The target is a bacterial histidine kinase.

Target sequence: MNILLVDDEKKFASMLAKRLKLRGIKVDYFFDANTAIQRVENCKNYDVAVLDVKMPGMGGIELRRKLSSIDPRMKFIFLTGHGSKNDYKTGISEASYYLPKPLKINDLIETLYVVAPQNEENKNNF

Starting binder sequence: SRRARRFAEYLRVFVRLAAGEGSFRSEDEAVRAVAAASRGSGLLFRIYGRIFAQWSRSDDPELSRQGRKYLRILRRAVKLVPRLRAPFEEILRE

Backbone model:
Amino acid sequence: MNILLVDDEKKFASMLAKRLKLRGIKVDYFFDANTAIQRVENCKNYDVAVLDVKMPGMGGIELRRKLSSIDPRMKFIFLTGHGSKNDYKTGISEASYYLPKPLKINDLIETLYVVAPQNEENKNNF
Amino acid sequence: SRRARRFAEYLRVFVRLAAGEGSFRSEDEAVRAVAAASRGSGLLFRIYGRIFAQWSRSDDPELSRQGRKYLRILRRAVKLVPRLRAPFEEILRE
Repeated sequence: MNILLVDDEKKFASMLAKRLKLRGIKVDYFFDANTAIQRVENCKNYDVAVLDVKMPGMGGIELRRKLSSIDPRMKFIFLTGHGSKNDYKTGISEASYYLPKPLKINDLIETLYVVAPQNEENKNNF
Repeated sequence: SRRARRFAEYLRVFVRLAAGEGSFRSEDEAVRAVAAASRGSGLLFRIYGRIFAQWSRSDDPELSRQGRKYLRILRRAVKLVPRLRAPFEEILRE
């Protein structure tokens, strides 16, 4: 399972990536949307993108739309804090997976194993 | 896959609840749906419980009202699925 992580909080992103790697999950992380888009445009495949909703410039909702246009098979998980009502409703109505901040890493890991396109669901107990 | 289809079905319950007015015909229907979606796994209950708790503390009065309403529905679902009590109380302490 290859994960794309995008969050402008650099220490949070690097710490989360480290914790995921310790659990055997391959993670590339970026601090802005444009760098993440460039990586995916250069044919790097990711199973799931974990995107912060609120980022300077391009936020996670718009980033998802751009990444989906490049790779329609990619799945998405959003990290959200206290946000606007529209961000919550738009993401929820599109059947997107949301995790509130502060993040409980076990909830993220459980969600990753449900969302990822791997067909090991009989082994993935919650 | 069977697990993925079941999870997607249960996700739709919480998405439907979060979508707001008119999504269920009654609060009793919403309570039973949440309980059914949570019997096998507390994951979605925990995720959406924390979202609704954050809504209930929002400066937006409409979002705050919706958050309090959905937390009430979750509290009632705990009565039907008692193992959800501990995670629900944890959500409220946050």

All structures and outcomes here are predictions from a computer model, and real binding may differ.

Problem. Binder E62, on helix 4, grazes target K85. Is the E62->D mutant predicted to bind better or worse than the starting design?

Solution. Neither; about the same, so the edit is not kept. The shorter D62 makes no lasting contact, suggesting that the original one matters little.

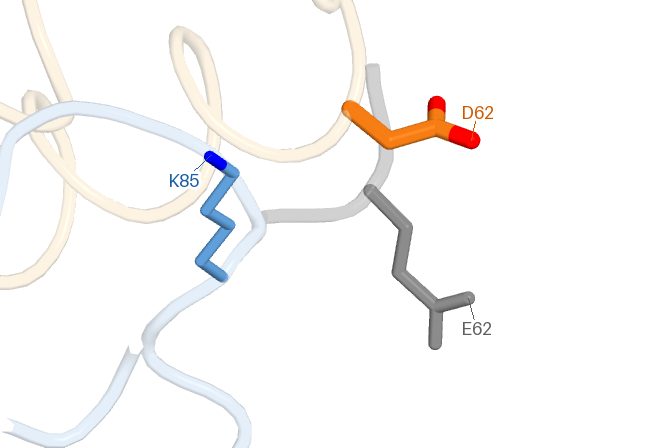
E62->D near target K85, with the old side chain gray, the new one orange and target residues blue. Each close-up shows one of several predicted models, with close polar atoms joined by dashes; the text goes by what most predictions agree on, which may be fewer bonds.

Problem. Binder R3 brushes target F126, R46 forms salt bridges with target D107 and E110, and Y48 grazes target I92 and S96. Does R3->Q + R46->S + Y48->F sacrifice predicted binding strength?

Solution. Yes, a great deal, and it is discarded. The mutant has no reliable docked position. Losing R46's charge pairing is a plausible cause, though no edit is isolated.

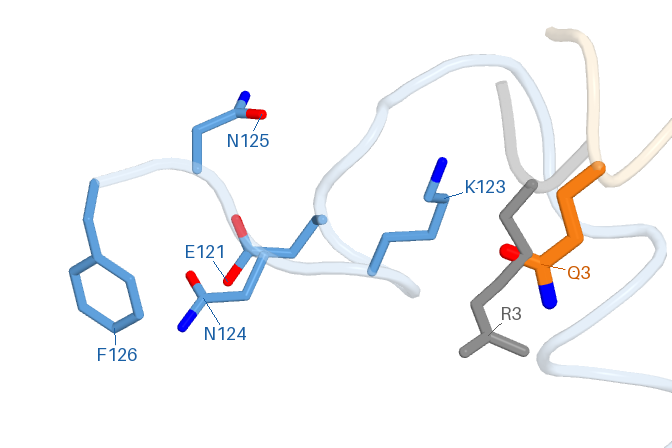
R3->Q with target E121, K123, N124, N125 and F126.

Problem. Binder Q66, on helix 4, has no stable contact. Does Q66->N compromise predicted recognition of the target?

Solution. No, recognition is essentially unaffected, and the edit is set aside. N66 also stays clear of the target, so shortening the amide probably changes little.

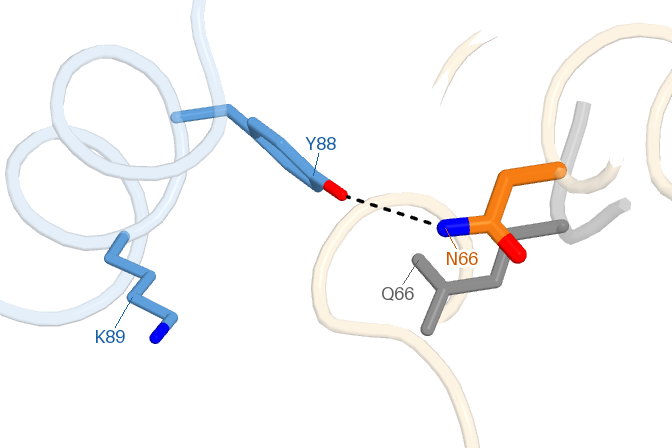
Q66->N with target Y88 and K89.

Problem. Binder F7 rests on target Y97 and V114, L43 on target D107 and E110, and I47 on target L99. Does F7->I + L43->I + I47->R leave predicted binding intact?

Solution. No, it impairs binding severely and is dropped. No dependable complex emerges. Removing an aromatic ring or putting a charge against target L99 could each spoil hydrophobic packing.

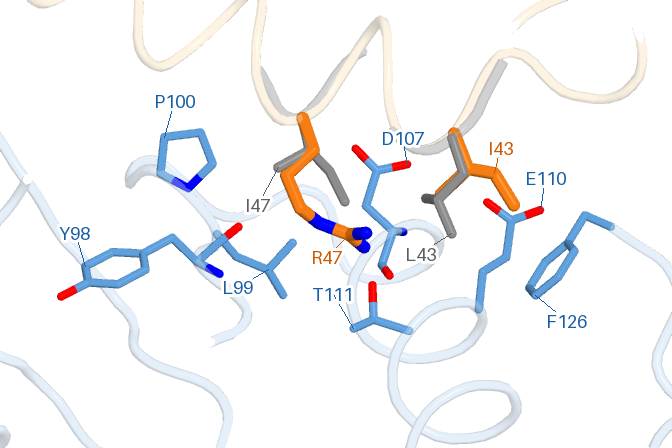
I47->R and L43->I laid onto the earlier design's pose, near target L99, D107 and E110.

Problem. Binder R2 has no lasting contact, L43 lies against target D107 and E110, and E62 grazes target K85. Judge R2->K + L43->Y + E62->A: does predicted binding drop?

Solution. Yes, it drops, and the starting design stays. The mutant's placement is uncertain. A bulky tyrosine may not fit at 43, but the other edits could contribute.

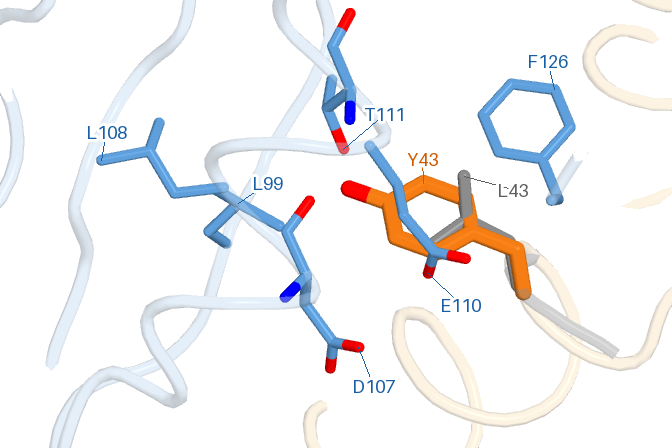
L43->Y laid onto the earlier design's pose, near target D107, E110 and T111.

Problem. Binder L63, on helix 4, packs against target K85. Before ordering the L63->V mutant, should one expect better or worse binding?

Solution. Far better by prediction, making this the best design so far. V63 still meets target K85, while binder A18 and Y48 now pack against target Y88, and Y48 also hydrogen-bonds to it. The smaller side chain may let the binder settle closer around that ring.

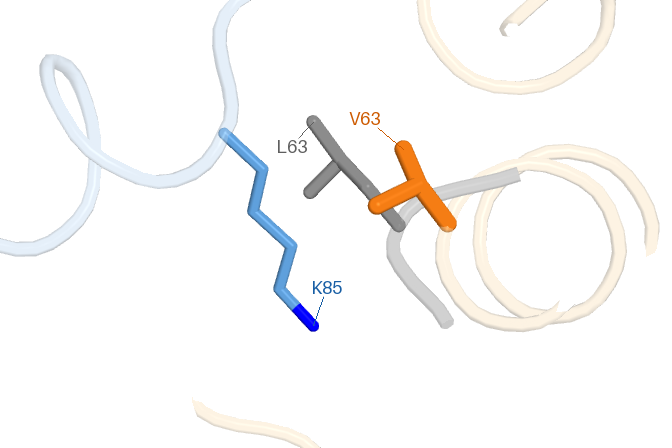
L63->V beside target K85.

Problem. Binder E21, in a loop, has no stable contact, R46 pairs with target D107 and E110, and Y48 packs against and hydrogen-bonds to target Y88. Would E21->K + R46->L + Y48->F be predicted to bind better or worse than the best design so far?

Solution. Far worse, so it is discarded. The mutant cannot be placed with confidence. L46 lacks the charge and F48 the hydroxyl for those polar contacts, and either loss might matter.

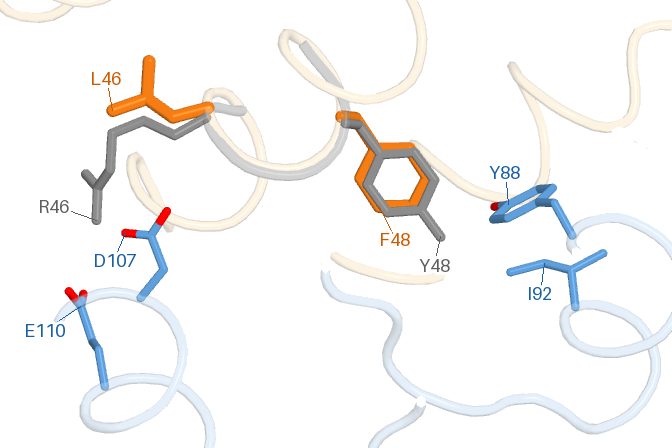
Y48->F and R46->L laid onto the earlier design's pose, with target Y88, I92, D107 and E110.

Problem. Binder I51, on helix 3, rests on target P100, E62 has no lasting contact, and Q66 now hydrogen-bonds to target K85. Does I51->G + E62->D + Q66->N sacrifice predicted strength?

Solution. No, strength improves, and all three edits are carried forward. G51 only brushes target P100 and K101, N66 grazes target K85, and D62 stays clear. Binder R3, F7 and V15 gain packing on target V114, T111 and Y88, respectively. Binder Y48 loses its hydrogen bond to target Y88, and R50 its packing on target P100 and its bond to the P102 backbone. Since the other edits were neutral in the starting design, less bulk at 51 is a likely but unproven explanation.

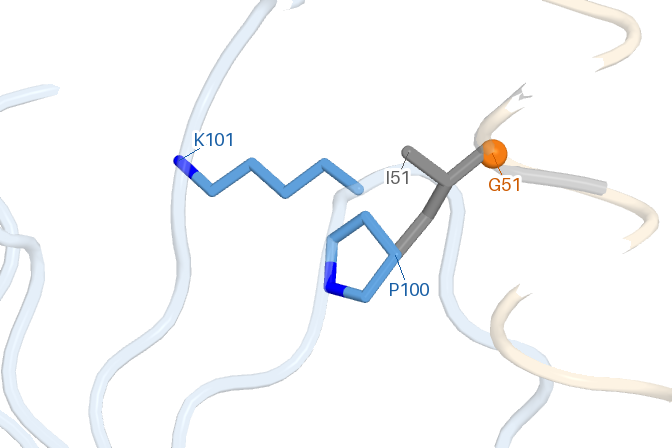
I51->G with target P100 and K101, the old binder laid onto the new pose.

Problem. Binder R16 lies against target I92, A19 against target Y88 and K89, and Y70 grazes target K85. Does R16->G + A19->R + Y70->H compromise predicted recognition?

Solution. Yes, heavily, and it is not kept. G16 and H70 lose touch with the target, while R19 packs on target Y88 and hydrogen-bonds to its backbone. Glycine may loosen helix 1, and arginine may be too large at 19.

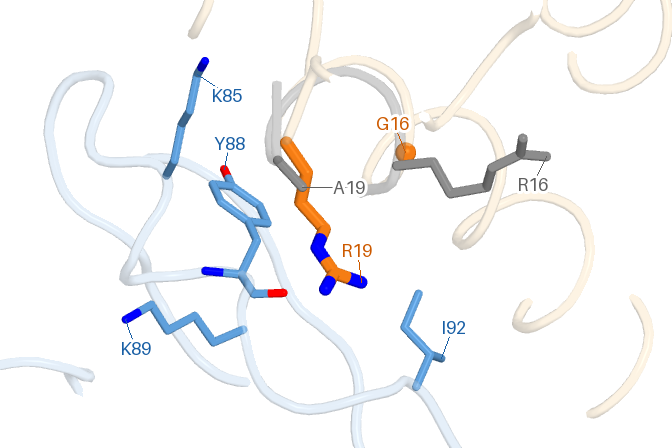
A19->R and R16->G with target K85, Y88, K89 and I92.

Problem. Binder L11, on helix 1, packs against target Y97. Does L11->N leave predicted binding intact?

Solution. Yes, essentially untouched, and L11 stays. N11 keeps that packing and hydrogen-bonds to the backbone of target Y98, with some neighboring contacts shifting. The exposed strand backbone may compensate for a more polar side chain.

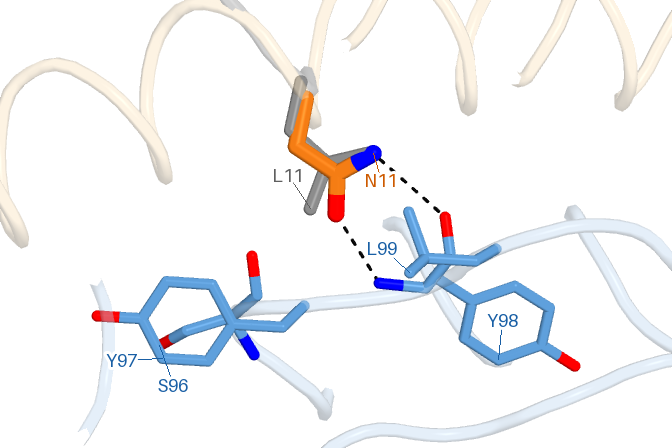
L11->N with target S96, Y97, Y98 and L99.

Problem. Binder K69, on helix 4, makes no stable contact. Judge K69->Y: does predicted binding drop?

Solution. No, it holds steady, and the edit is left out. Y69 also appears too distant to engage the target.

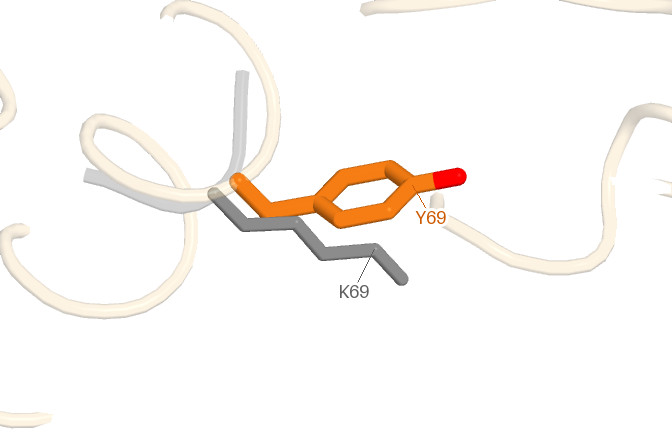
K69->Y, with no target residue close enough to draw.

Problem. Binder N66 lightly touches target K85. Is the N66->S mutant expected to bind better or worse than the best design so far?

Solution. Neither, it is about the same, and N66 stays. S66 hydrogen-bonds to target K85, and binder V63 reaches target G83. A bond to a flexible lysine probably gains little over one to water.

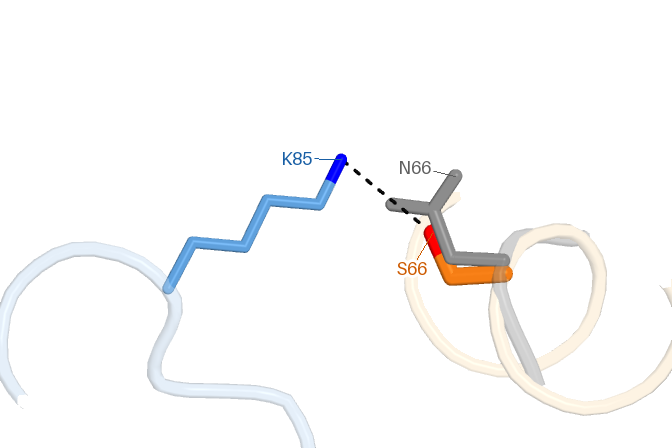
N66->S beside target K85.

Problem. Binder G51 brushes target P100 and K101. Would G51->Q be predicted to bind better or worse than the best design so far?

Solution. Worse, so glycine remains. Q51 hydrogen-bonds to target Y88 and packs on target P100, but binder R50 loses its packing on target P102, and W55 on target H82. Like the earlier isoleucine, glutamine may hold helix 3 away from the target.

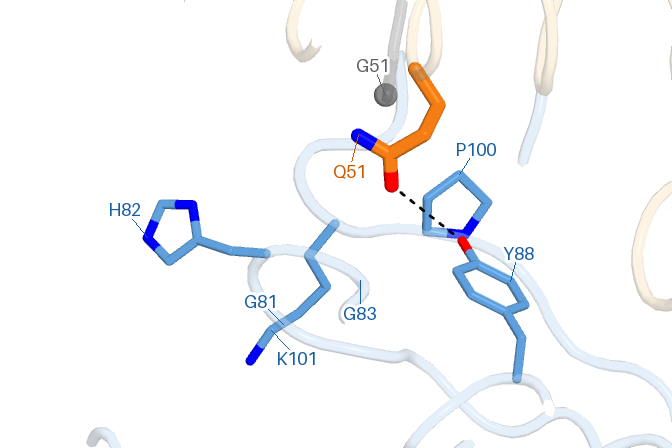
G51->Q among target H82, Y88, P100 and K101.

Problem. Binder A19 rests on target Y88 and K89, and E21 has no lasting contact. Binder R50 lies against target P102 and the like-charged K104 and forms a salt bridge with target D107. Does A19->I + E21->Y + R50->L sacrifice predicted strength?

Solution. Yes, by a large margin, and it is dropped. I19 and L50 pack on the same partners and Y21 stays clear, but leucine cannot form the salt bridge. That loss, or crowding at 19, may be responsible.

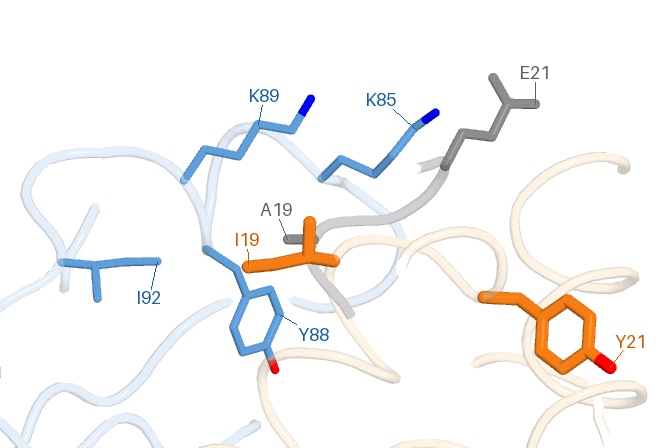
A19->I and E21->Y with target K85, Y88, K89 and I92.

Problem. Binder R46, on helix 3, forms salt bridges with target D107 and E110. Does R46->Y compromise predicted recognition?

Solution. Yes, severely, so arginine stays. Y46 packs against target K104 and D107 and hydrogen-bonds to K104, but the salt bridges vanish, as does binder R50's with target D107. This lone edit suggests that the acidic patch needs a positive partner, consistent with the earlier serine and leucine mutants.

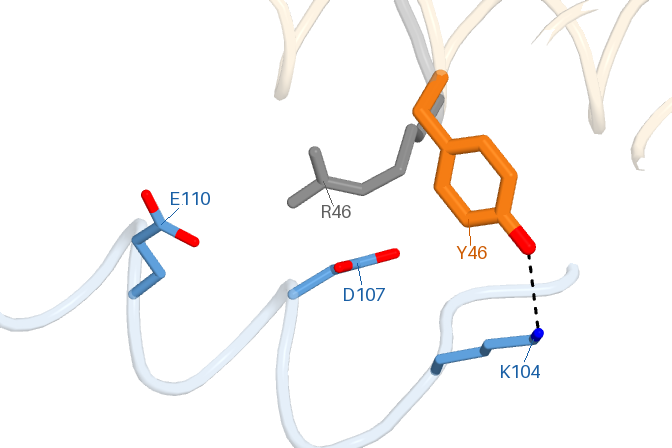
R46->Y with target K104, D107 and E110.

Problem. Binder E90, on helix 5, has no stable contact. Does E90->K leave predicted binding intact?

Solution. Yes, essentially unchanged, and it is not adopted. K90 comes near the like-charged target K104, but water may screen the repulsion.

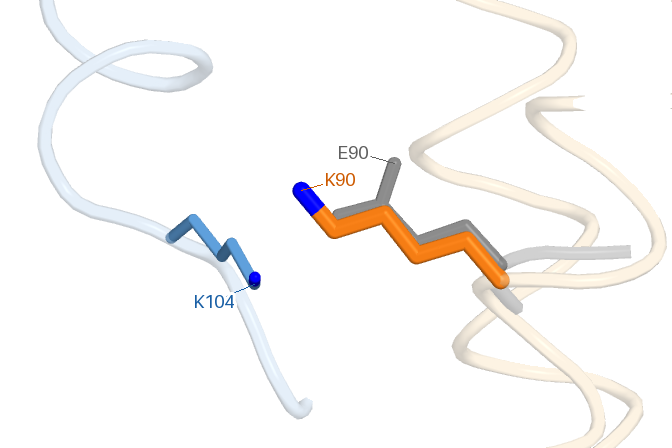
E90->K near target K104.

Problem. Binder E21 has no lasting contact, L44 brushes target L99, and Y70 grazes target K85. Judge E21->Q + L44->M + Y70->L: does predicted binding drop?

Solution. Yes, it drops, and the mutant is set aside. Q21 packs on target K89 and M44 on target L99, while L70 makes no contact. Binder R3 and F7 lose their packing on target V114 and T111, respectively, hinting that helix 1 shifts. The contacts do not single out an edit.

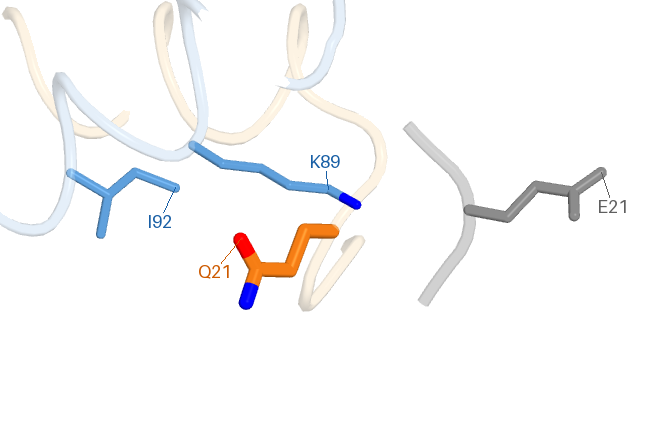
E21->Q with target K89 and I92, the old binder laid onto the new pose.

Problem. Binder G20 grazes target K85, R46 pairs with target D107 and E110, and I47 nestles against target L99, P100, L103 and D107. Should one expect G20->S + R46->F + I47->L to bind better or worse?

Solution. Far worse by prediction, and it is discarded. No trustworthy binding position emerges. Losing the charge at 46 again fits the result, though the other edits may contribute.

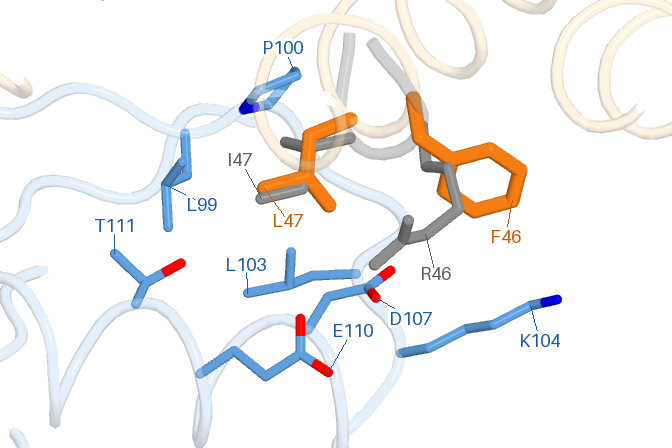
I47->L and R46->F with target L99, P100, L103, D107 and E110.

The best design overall carries I51->G + E62->D + L63->V + Q66->N. It has a confidently modelled interface and is predicted to bind far better than the start.

Final binder sequence: SRRARRFAEYLRVFVRLAAGEGSFRSEDEAVRAVAAASRGSGLLFRIYGRGFAQWSRSDDPDVSRNGRKYLRILRRAVKLVPRLRAPFEEILRE

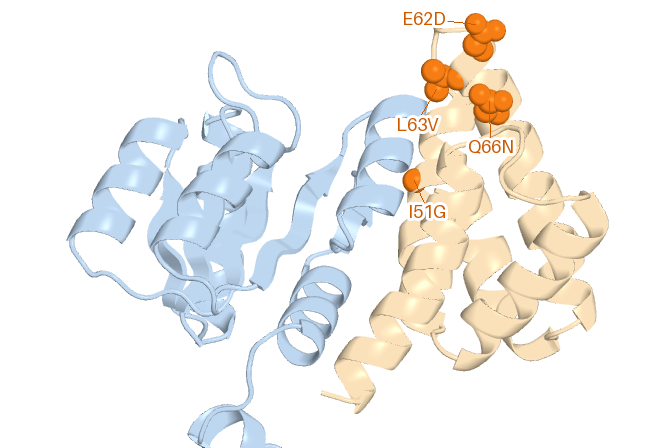
The final complex, with the target pale blue, the binder pale orange and side chains that differ from the start as orange spheres.

The predictions favor a positive charge facing target D107 and E110, most clearly binder R46, with R50 probably helping. Binder E94 supplies a negative partner for target K104, though its value is untested. Hydrophobic and aromatic side chains carry much of the remaining interface: binder F7 on target Y97, T111 and V114, I47 on target L99, P100 and L103, and V15, A18, A19, Y48 and W55 around target Y88.

The predictions also favor small side chains, valine over leucine at binder 63 and glycine at 51, while binder 11, 62, 66, 69 and 90 tolerate the substitutions tried. They argue against uncharged residues at 46 and added bulk at 51. Larger residues at 19 and replacements at 43, 47, 48 and 70 also fare poorly, but are only tested alongside other edits. A new hydrogen bond alone is no reason to expect tighter binding.